Designing a nanobody against a Bifidobacterium RelE/ParE family toxin

The target is a type II toxin-antitoxin system RelE/ParE family toxin from Bifidobacterium, or possibly one domain of it: MIEPSATDWFYMDIERLRRYKPMLAESVYDLLDNHLAEYGGVPVECDPHRLKIGNGCLSGYMECHVESDVLLIYRVVGSRVLVVRLCTHWELYMCRFDPYAWPDPSVEAAEKAAHHMTDERIEATLFEDA

The starting binder is this nanobody: QVQLVESGGGLVQPGGSLRLSCAASGFFFELKAMNWVRQPPGKGLEWVSGISKDGDSKTYADSVEGRFTIIRDNDKKMVYLQMTSLKTEDTAVYYCARETNLGGKRRVTASGVEGQGTQVTVSS

Predicted starting complex, target first:
Amino acid sequence: MIEPSATDWFYMDIERLRRYKPMLAESVYDLLDNHLAEYGGVPVECDPHRLKIGNGCLSGYMECHVESDVLLIYRVVGSRVLVVRLCTHWELYMCRFDPYAWPDPSVEAAEKAAHHMTDERIEATLFEDA
Amino acid sequence: QVQLVESGGGLVQPGGSLRLSCAASGFFFELKAMNWVRQPPGKGLEWVSGISKDGDSKTYADSVEGRFTIIRDNDKKMVYLQMTSLKTEDTAVYYCARETNLGGKRRVTASGVEGQGTQVTVSS
Repeated sequence: MIEPSATDWFYMDIERLRRYKPMLAESVYDLLDNHLAEYGGVPVECDPHRLKIGNGCLSGYMECHVESDVLLIYRVVGSRVLVVRLCTHWELYMCRFDPYAWPDPSVEAAEKAAHHMTDERIEATLFEDA
Repeated sequence: QVQLVESGGGLVQPGGSLRLSCAASGFFFELKAMNWVRQPPGKGLEWVSGISKDGDSKTYADSVEGRFTIIRDNDKKMVYLQMTSLKTEDTAVYYCARETNLGGKRRVTASGVEGQGTQVTVSS
């Protein structure tokens, strides 16, 4: 039997996502209810990866894509499933999360440019190879 | 597997009090609004009370407002219904129910009733 839980961080993240794009928040609830709570996994099209140890704030957790830049961070240990965060790649890379607002893509693009980072390099830093 | 286990019902005299409990497992309880519904003898389901996922918003049917209090404890995955000033018309089987997403809408229906319920009988 699956034992699902969510962190207070996840609660804040789903609320900030709902205010930004409510249909995406509904997709997250569907993923939680019909996949993670049901069998402890996610669909293959969500492209799950493990986060690299030692390079980021949530190393060792699993991630999957709800959308190209909406990541679900979770952990499965036996029958226990913990959903930890919803965030962007940039938030995960910087380990910096606004508790109220989903990030503005144009602001993130400017920050990536100022740090000389590309999306490909961010992903290579964050994810273990499949 | 979703489980909702109701308890705390019993026989009580009019004017008496009871506290019902609902233990939840198998779903992301802390992300769902929760409700109490009841089924009086020979009648259909009647919504009694609801509580938002964080507990900040509570709603009640007119017939119970001022007498019943809904409470949740997300750490223990519990919902409670504190009932006072009980009347004979409160006699029913009481169920807790989770909010479900059907076609993008949140609903409390017969399909949301998943437990055995707990019998409350108010009689002198």

The site combines target strand residues, including P4, S5, A6 and V83, with a helical surface bearing aromatic F10, Y11 and Y29, aliphatic L32, L36 and A37, and charged E15, R18, E26 and D33. Numbering is sequential along each chain and follows no antibody scheme. Every structure here is predicted, and every effect is computed from its interface rather than measured. Each step makes replacements in the best binder so far, called the reference.

What happens with G26M, at a binder glycine that only grazes target I2, P4 and A37? The modelled interaction gets weaker, and G26 stays. The variant cannot be placed reliably on the target. Perhaps the loop needs glycine's flexibility or lacks room for a long side chain.

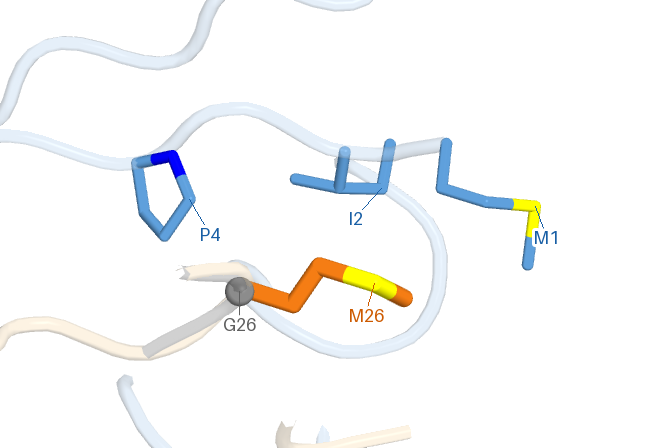
G26M is shown near target M1, I2 and P4, with the old side chain gray, the new one orange and target residues blue. Dashes in these pictures mark polar contacts in a single prediction; only those that persist from model to model count as bonds in the text.

Binder K32 forms a salt bridge with target D33, so how does K32Y fare? It is predicted to be helpful and becomes the reference. The tyrosine hydrogen-bonds to target D33 and rests against target Y29, probably benefiting from a side chain that offers both a polar tip and a ring. Nearby, binder L31 gains packing with target Y11 and a backbone hydrogen bond to target Y29, while binder E30 loses its packing on the strand.

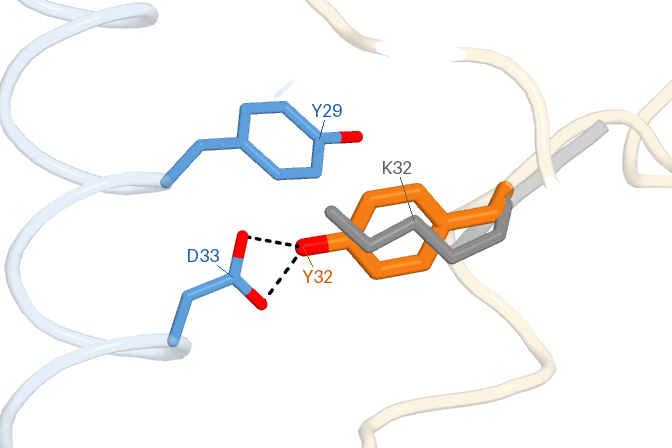
K32Y is shown with target Y29 and D33.

What comes of L31V with D54T? Binder L31 lies against target A6, F10, Y11 and Y29, while binder D54 just brushes Y11. The pair is predicted to be harmless but brings no gain, so the reference stands. Valine still packs against target F10 and Y29, and threonine now meets Y11, possibly making up for valine's shorter reach.

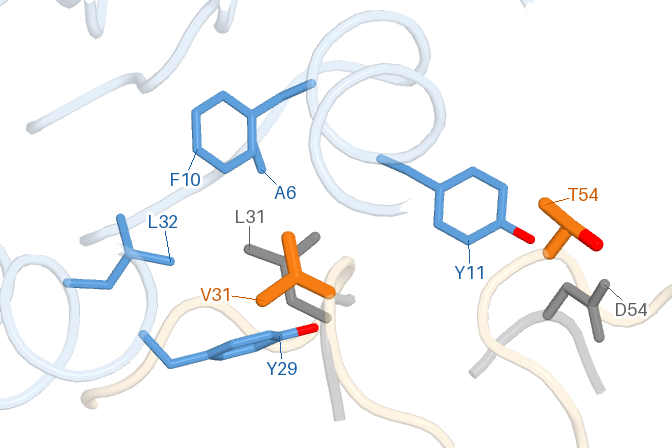
L31V and D54T are shown with target A6, F10, Y11, Y29 and L32.

Does K105R matter, given that binder K105 has no lasting contact with the target? The modelled interaction is about the same, and lysine stays. Arginine finds no steady partner either, which likely explains why exchanging these positive side chains does so little.

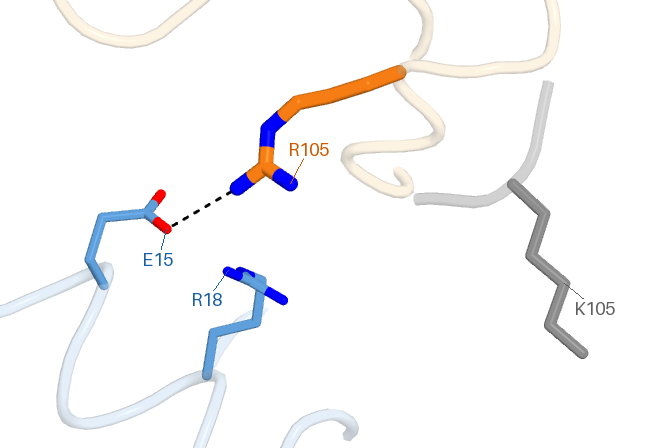
K105R is shown near target E15 and R18, with the old binder laid onto the new pose.

How does L31M fare where the binder's leucine meets target A6, F10, Y11 and Y29? It is predicted to be harmful and is dropped. No dependable pose emerges. Since valine was tolerated alongside D54T, this spot may prefer a compact, branched side chain to a long, flexible one.

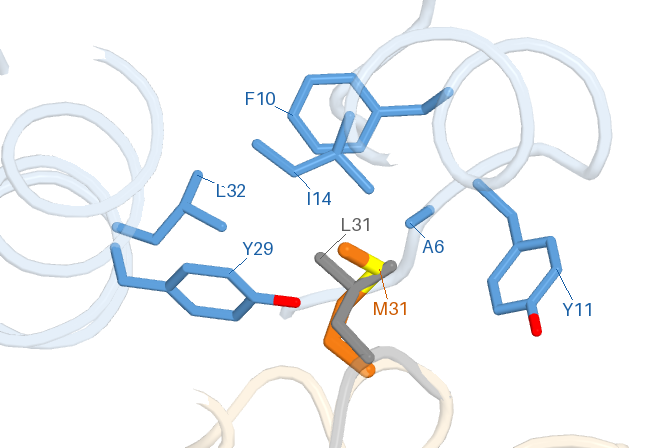
L31M is shown among target A6, F10, Y11, I14, Y29 and L32.

What if F28V, E30W and N101W come together? Binder F28 nestles among target P4, S5, L32, L36, A37 and V83. Binder E30 skims target S5, A6 and Y11, and binder N101 leans on target Y29. The modelled interaction gets much weaker, and none is kept. Without a trustworthy pose the cause is uncertain, though valine may underfill the phenylalanine's pocket, or either tryptophan may crowd the interface.

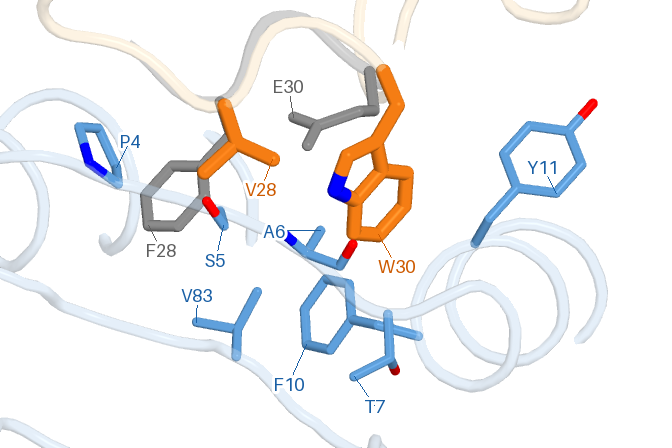
F28V and E30W are laid onto the earlier design's pose, near target P4, S5, A6, F10, Y11 and V83.

What does F29I do, at a binder phenylalanine with no stable target contact? It is predicted to be harmless, with no advantage to carry forward. Isoleucine also stays out of contact, although binder E30 regains packing with target S5 and A6. A residue next to an interface position need not take part itself.

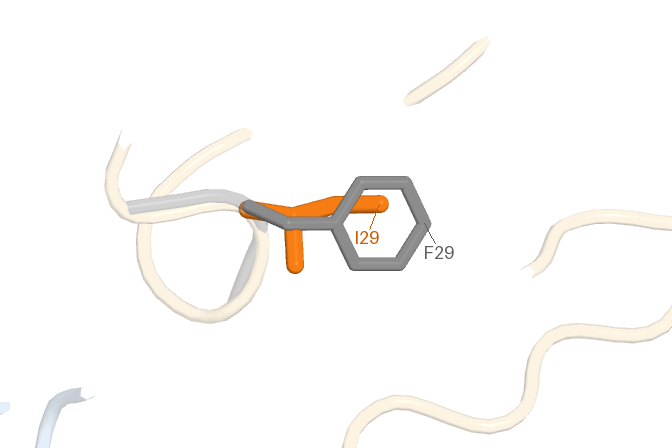
F29I is shown with no target residue close enough to draw.

How about F27R, R98E and L102F? Binder R98 makes a salt bridge with target D33, while binder F27 lightly touches target P4 and A37, and binder L102 grazes target E26. This set is predicted to be very harmful and is discarded. The binder has no reliable placement. Putting a negative charge near target D33 is a plausible cause, but the other replacements may contribute.

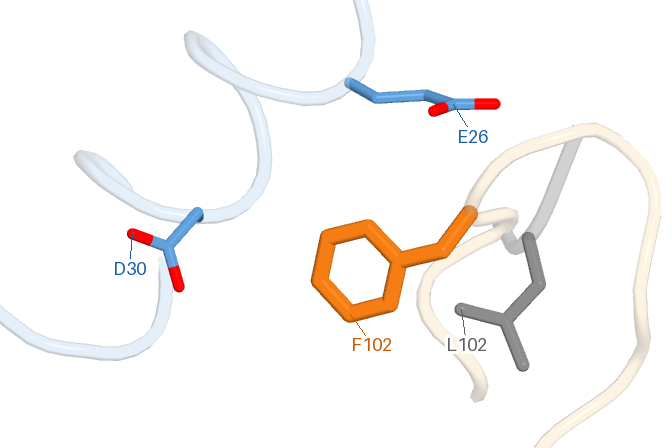
L102F is shown with target E26 and D30.

What follows from K53N with N101F? Binder K53 lies against target Y11, bridges to E15 and hydrogen-bonds to Y29, but also sits near the target's positive R18. Binder N101 rests on target Y29. The modelled interaction gets much stronger, and both replacements enter the reference.

Binder N53 packs against target Y11 and hydrogen-bonds to it, while binder F101 sets a ring against target Y29. The backbone of binder G104 gains a hydrogen bond to target E26, binder R106 now pairs with target E15 close to R18, and binder L31 lets go of target Y29. Aromatic packing and a neutral partner for target Y11 may both help, but their shares cannot be separated.

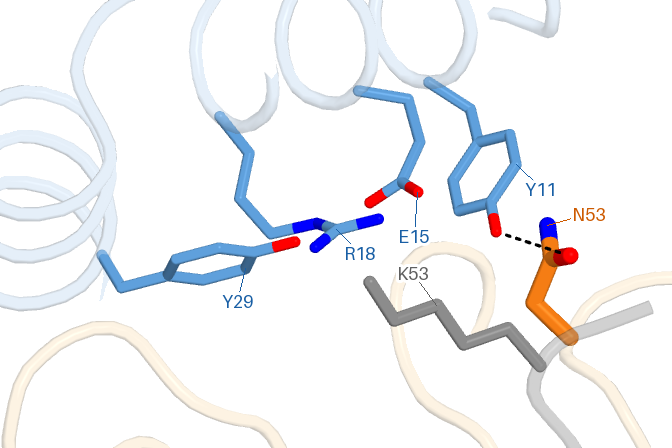
K53N is shown with target Y11, E15, R18 and Y29.

Where do F28M, L102K and R106K lead? Binder F28 occupies the pocket around target L32 and L36, binder L102 hardly reaches target E26, and binder R106 bridges to target E15. The result is a much weaker modelled interaction, so the reference is unchanged. No convincing pose is found. Losing the rigid ring at binder position 28 is one possible cause, though this step does not isolate it.

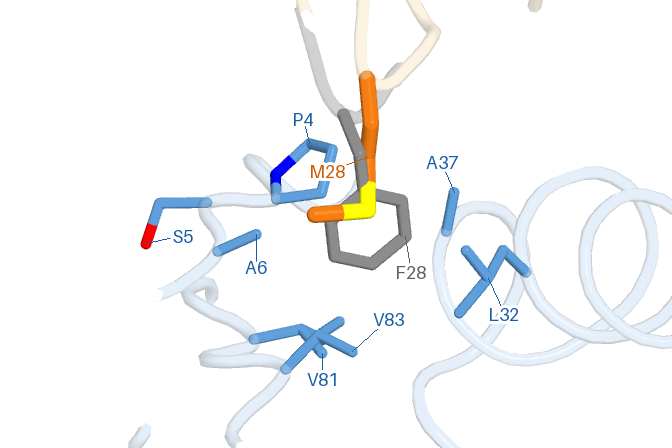
F28M is shown among target P4, S5, A6, L32, A37, V81 and V83.

Binder G103 hydrogen-bonds through its backbone to target E26, so what does G103Y change? It is predicted to be very harmful, and glycine stays. The bond survives, and binder L31 even regains its backbone bond to target Y29, so the contacts do not explain the loss. The loop may rely on a backbone shape that glycine adopts more easily.

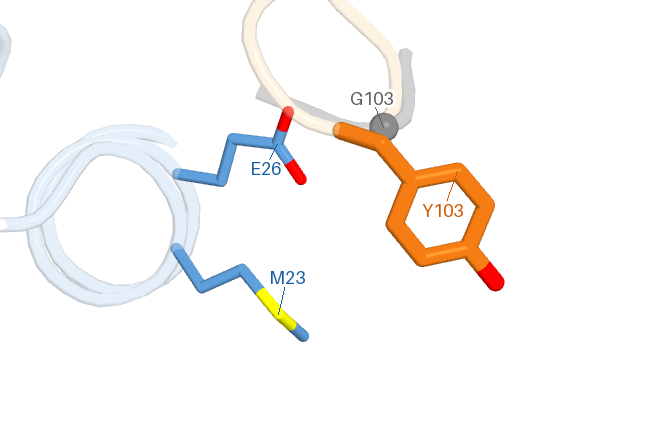
G103Y is shown with target M23 and E26.

What is the effect of F27K with L102T? Binder F27 only skirts target P4, D33 and A37, and binder L102 is just as marginal at target E26. The modelled interaction gets much weaker, and both are dropped. The pose is too uncertain to read. A hydrophobic residue with little target contact might still support the shape of its own loop.

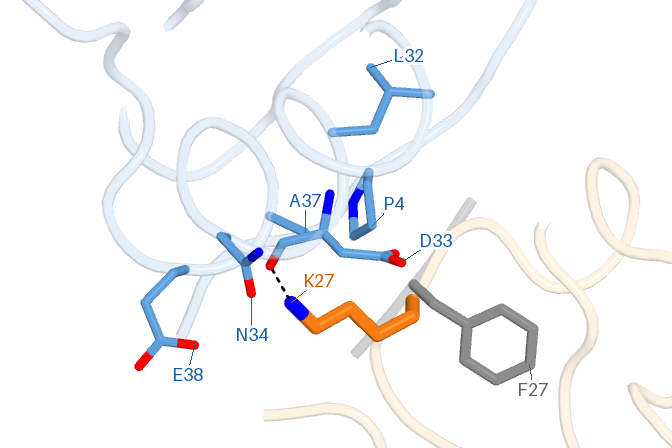
F27K is shown near target P4, L32, D33, N34, A37 and E38.

How does R106W fare, when the binder's arginine forms a salt bridge with target E15 but lies near target R18? The replacement is predicted to be helpful and joins the reference. Tryptophan gives up the bridge and settles against target Y29. Its broad ring probably suits this surface, and removing a positive charge beside target R18 may also help.

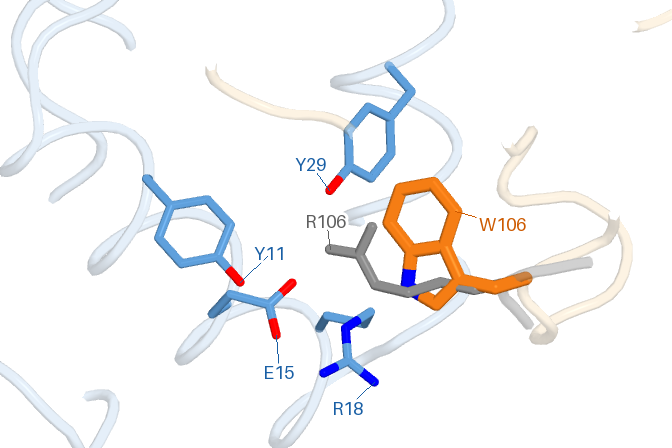
R106W is shown with target Y11, E15, R18 and Y29.

What about Y32R, at the binder tyrosine that rests on target Y29? The modelled interaction becomes much weaker, so tyrosine remains. Arginine forms a salt bridge with target D33, but the ring packing disappears. Binder Q1 also loses its backbone bond to target E38, and binder F28 its contact with target V81. Both lysine and arginine trail tyrosine here, suggesting that the ring is worth more than the charge pair.

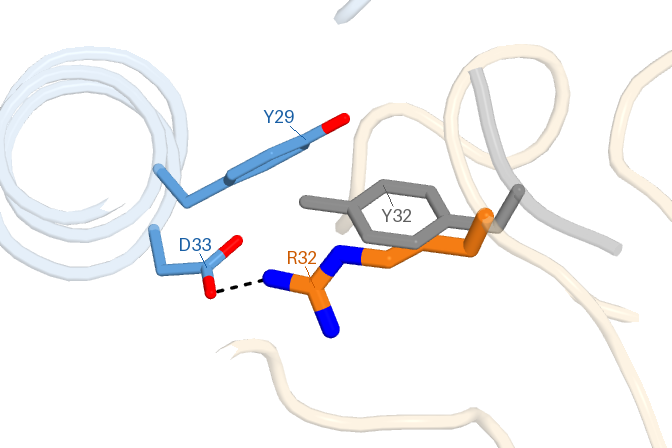
Y32R is shown with target Y29 and D33.

What do F28M and L31D do together? Binder F28 fills its largely hydrophobic pocket, and binder L31 covers target A6, F10 and Y11. They are predicted to be very harmful, and neither is retained. The complex cannot be modelled with confidence. Aspartate would probably pay a price for shedding water against nonpolar groups, and methionine may fit the pocket poorly.

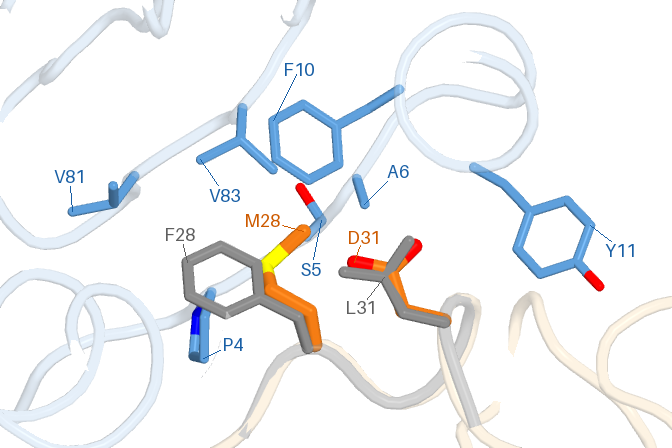
F28M and L31D are laid onto the earlier design's pose, near target P4, A6, F10, Y11, V81 and V83.

Binder W106 lies against target Y29, so what happens with W106F? The modelled interaction gets much weaker, and tryptophan stays. Phenylalanine still meets target Y29 and adds R18. Binder E30 and Y32 gain hydrogen bonds, while binder F28 loses touch with target V81. These contacts do not account for so large a drop, but tryptophan's size or shape may matter.

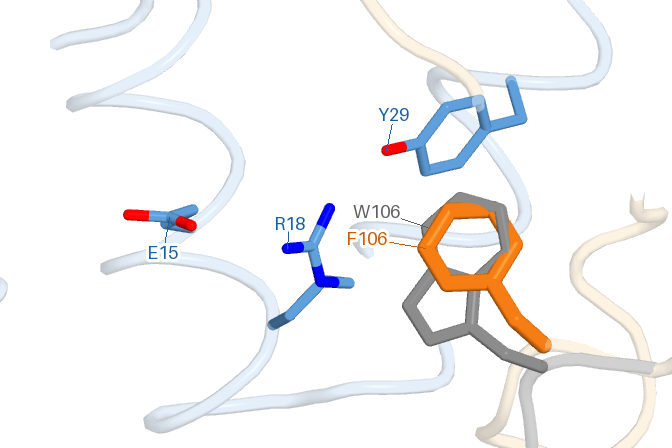
W106F is shown with target E15, R18 and Y29.

What results from D56S, L102K and A110L? Binder D56 and A110 have no persistent target contact, and binder L102 merely brushes target E26. The modelled interaction gets stronger, and this variant becomes the reference. Binder S56 and L110 remain out of steady contact, while binder K102 grazes target E26 and D30. Attraction to those acidic residues is plausible, but no single replacement can take the credit.

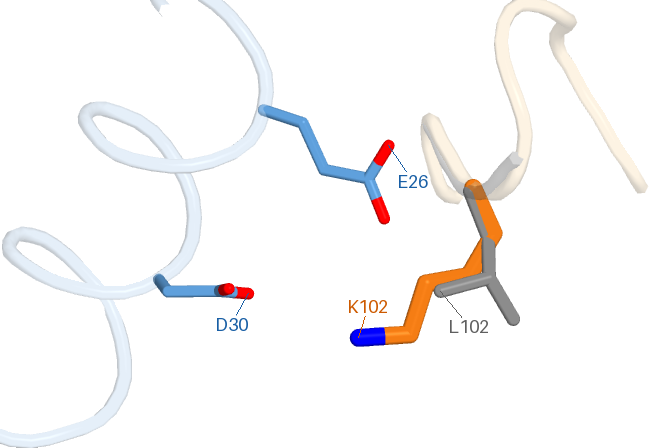
L102K is shown with target E26 and D30.

How do F28W, R98Y and F101Y fare? Binder F28 sits in its pocket, binder R98 pairs with target D33, and binder F101 now spans target R18, P22, E26 and Y29. The combination is predicted to be very harmful and is set aside.

Binder W28 touches more of the pocket and hydrogen-bonds to the backbone of target S5, and binder Y101 adds target A25. However, binder Y98 has no steady partner, and binder Q1 and K77 lose their hydrogen bonds to the target. The missing salt bridge or strain from larger rings may outweigh the added contacts.

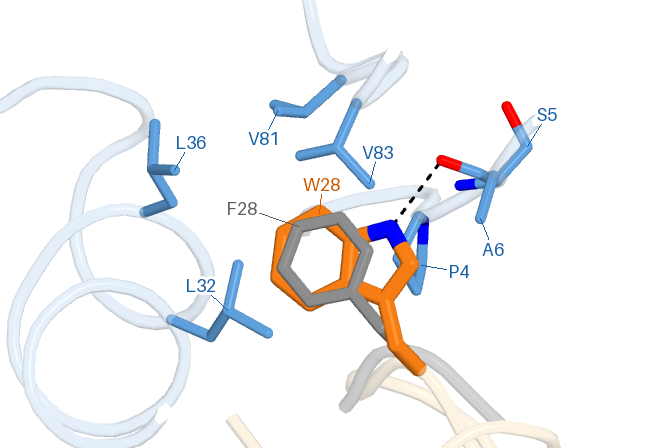
F28W is shown among target P4, S5, A6, L32, L36, V81 and V83.

The best design carries K32Y, K53N, D56S, N101F, L102K, R106W and A110L. It has a confidently predicted interface and a much stronger modelled interaction than the start. Its sequence is: QVQLVESGGGLVQPGGSLRLSCAASGFFFELYAMNWVRQPPGKGLEWVSGISNDGSSKTYADSVEGRFTIIRDNDKKMVYLQMTSLKTEDTAVYYCARETFKGGKWRVTLSGVEGQGTQVTVSS

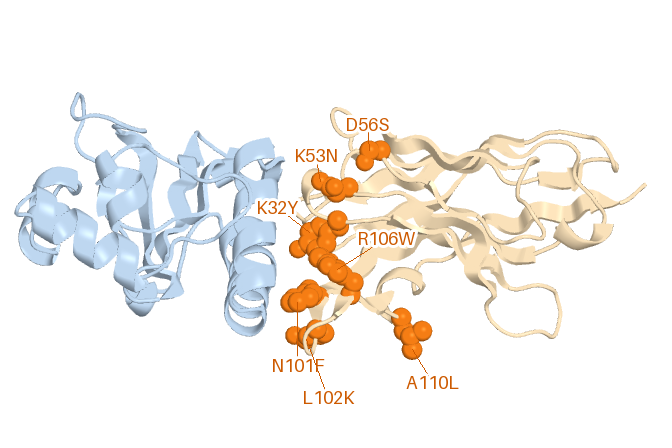
The whole final complex is shown with the target pale blue, the binder pale orange and side chains that differ from the start as orange spheres.

The predictions favor a binder that surrounds target Y29 with aromatic side chains: tyrosine at 32, phenylalanine at 101 and tryptophan at 106. They also favor keeping binder F28 in the pocket around target P4, L32, L36, A37 and V83, although it was only ever replaced along with other residues. Binder position 31 suits a branched hydrophobic residue against target F10.

Around this packing, the favored design pairs binder N53 with target Y11, binder R98 with target D33, and the backbone of binder G103 with target E26. Binder Q1 and K77 add hydrogen bonds to target E38 and P4, respectively.

In the binder, the predictions argue against bulky replacements for G26 or G103, methionine at 31, a positive charge in place of the ring at 32, and phenylalanine at 106. Less directly, because the evidence comes from combined replacements, they argue against giving up F27 or the R98 salt bridge, or placing an acid at 31.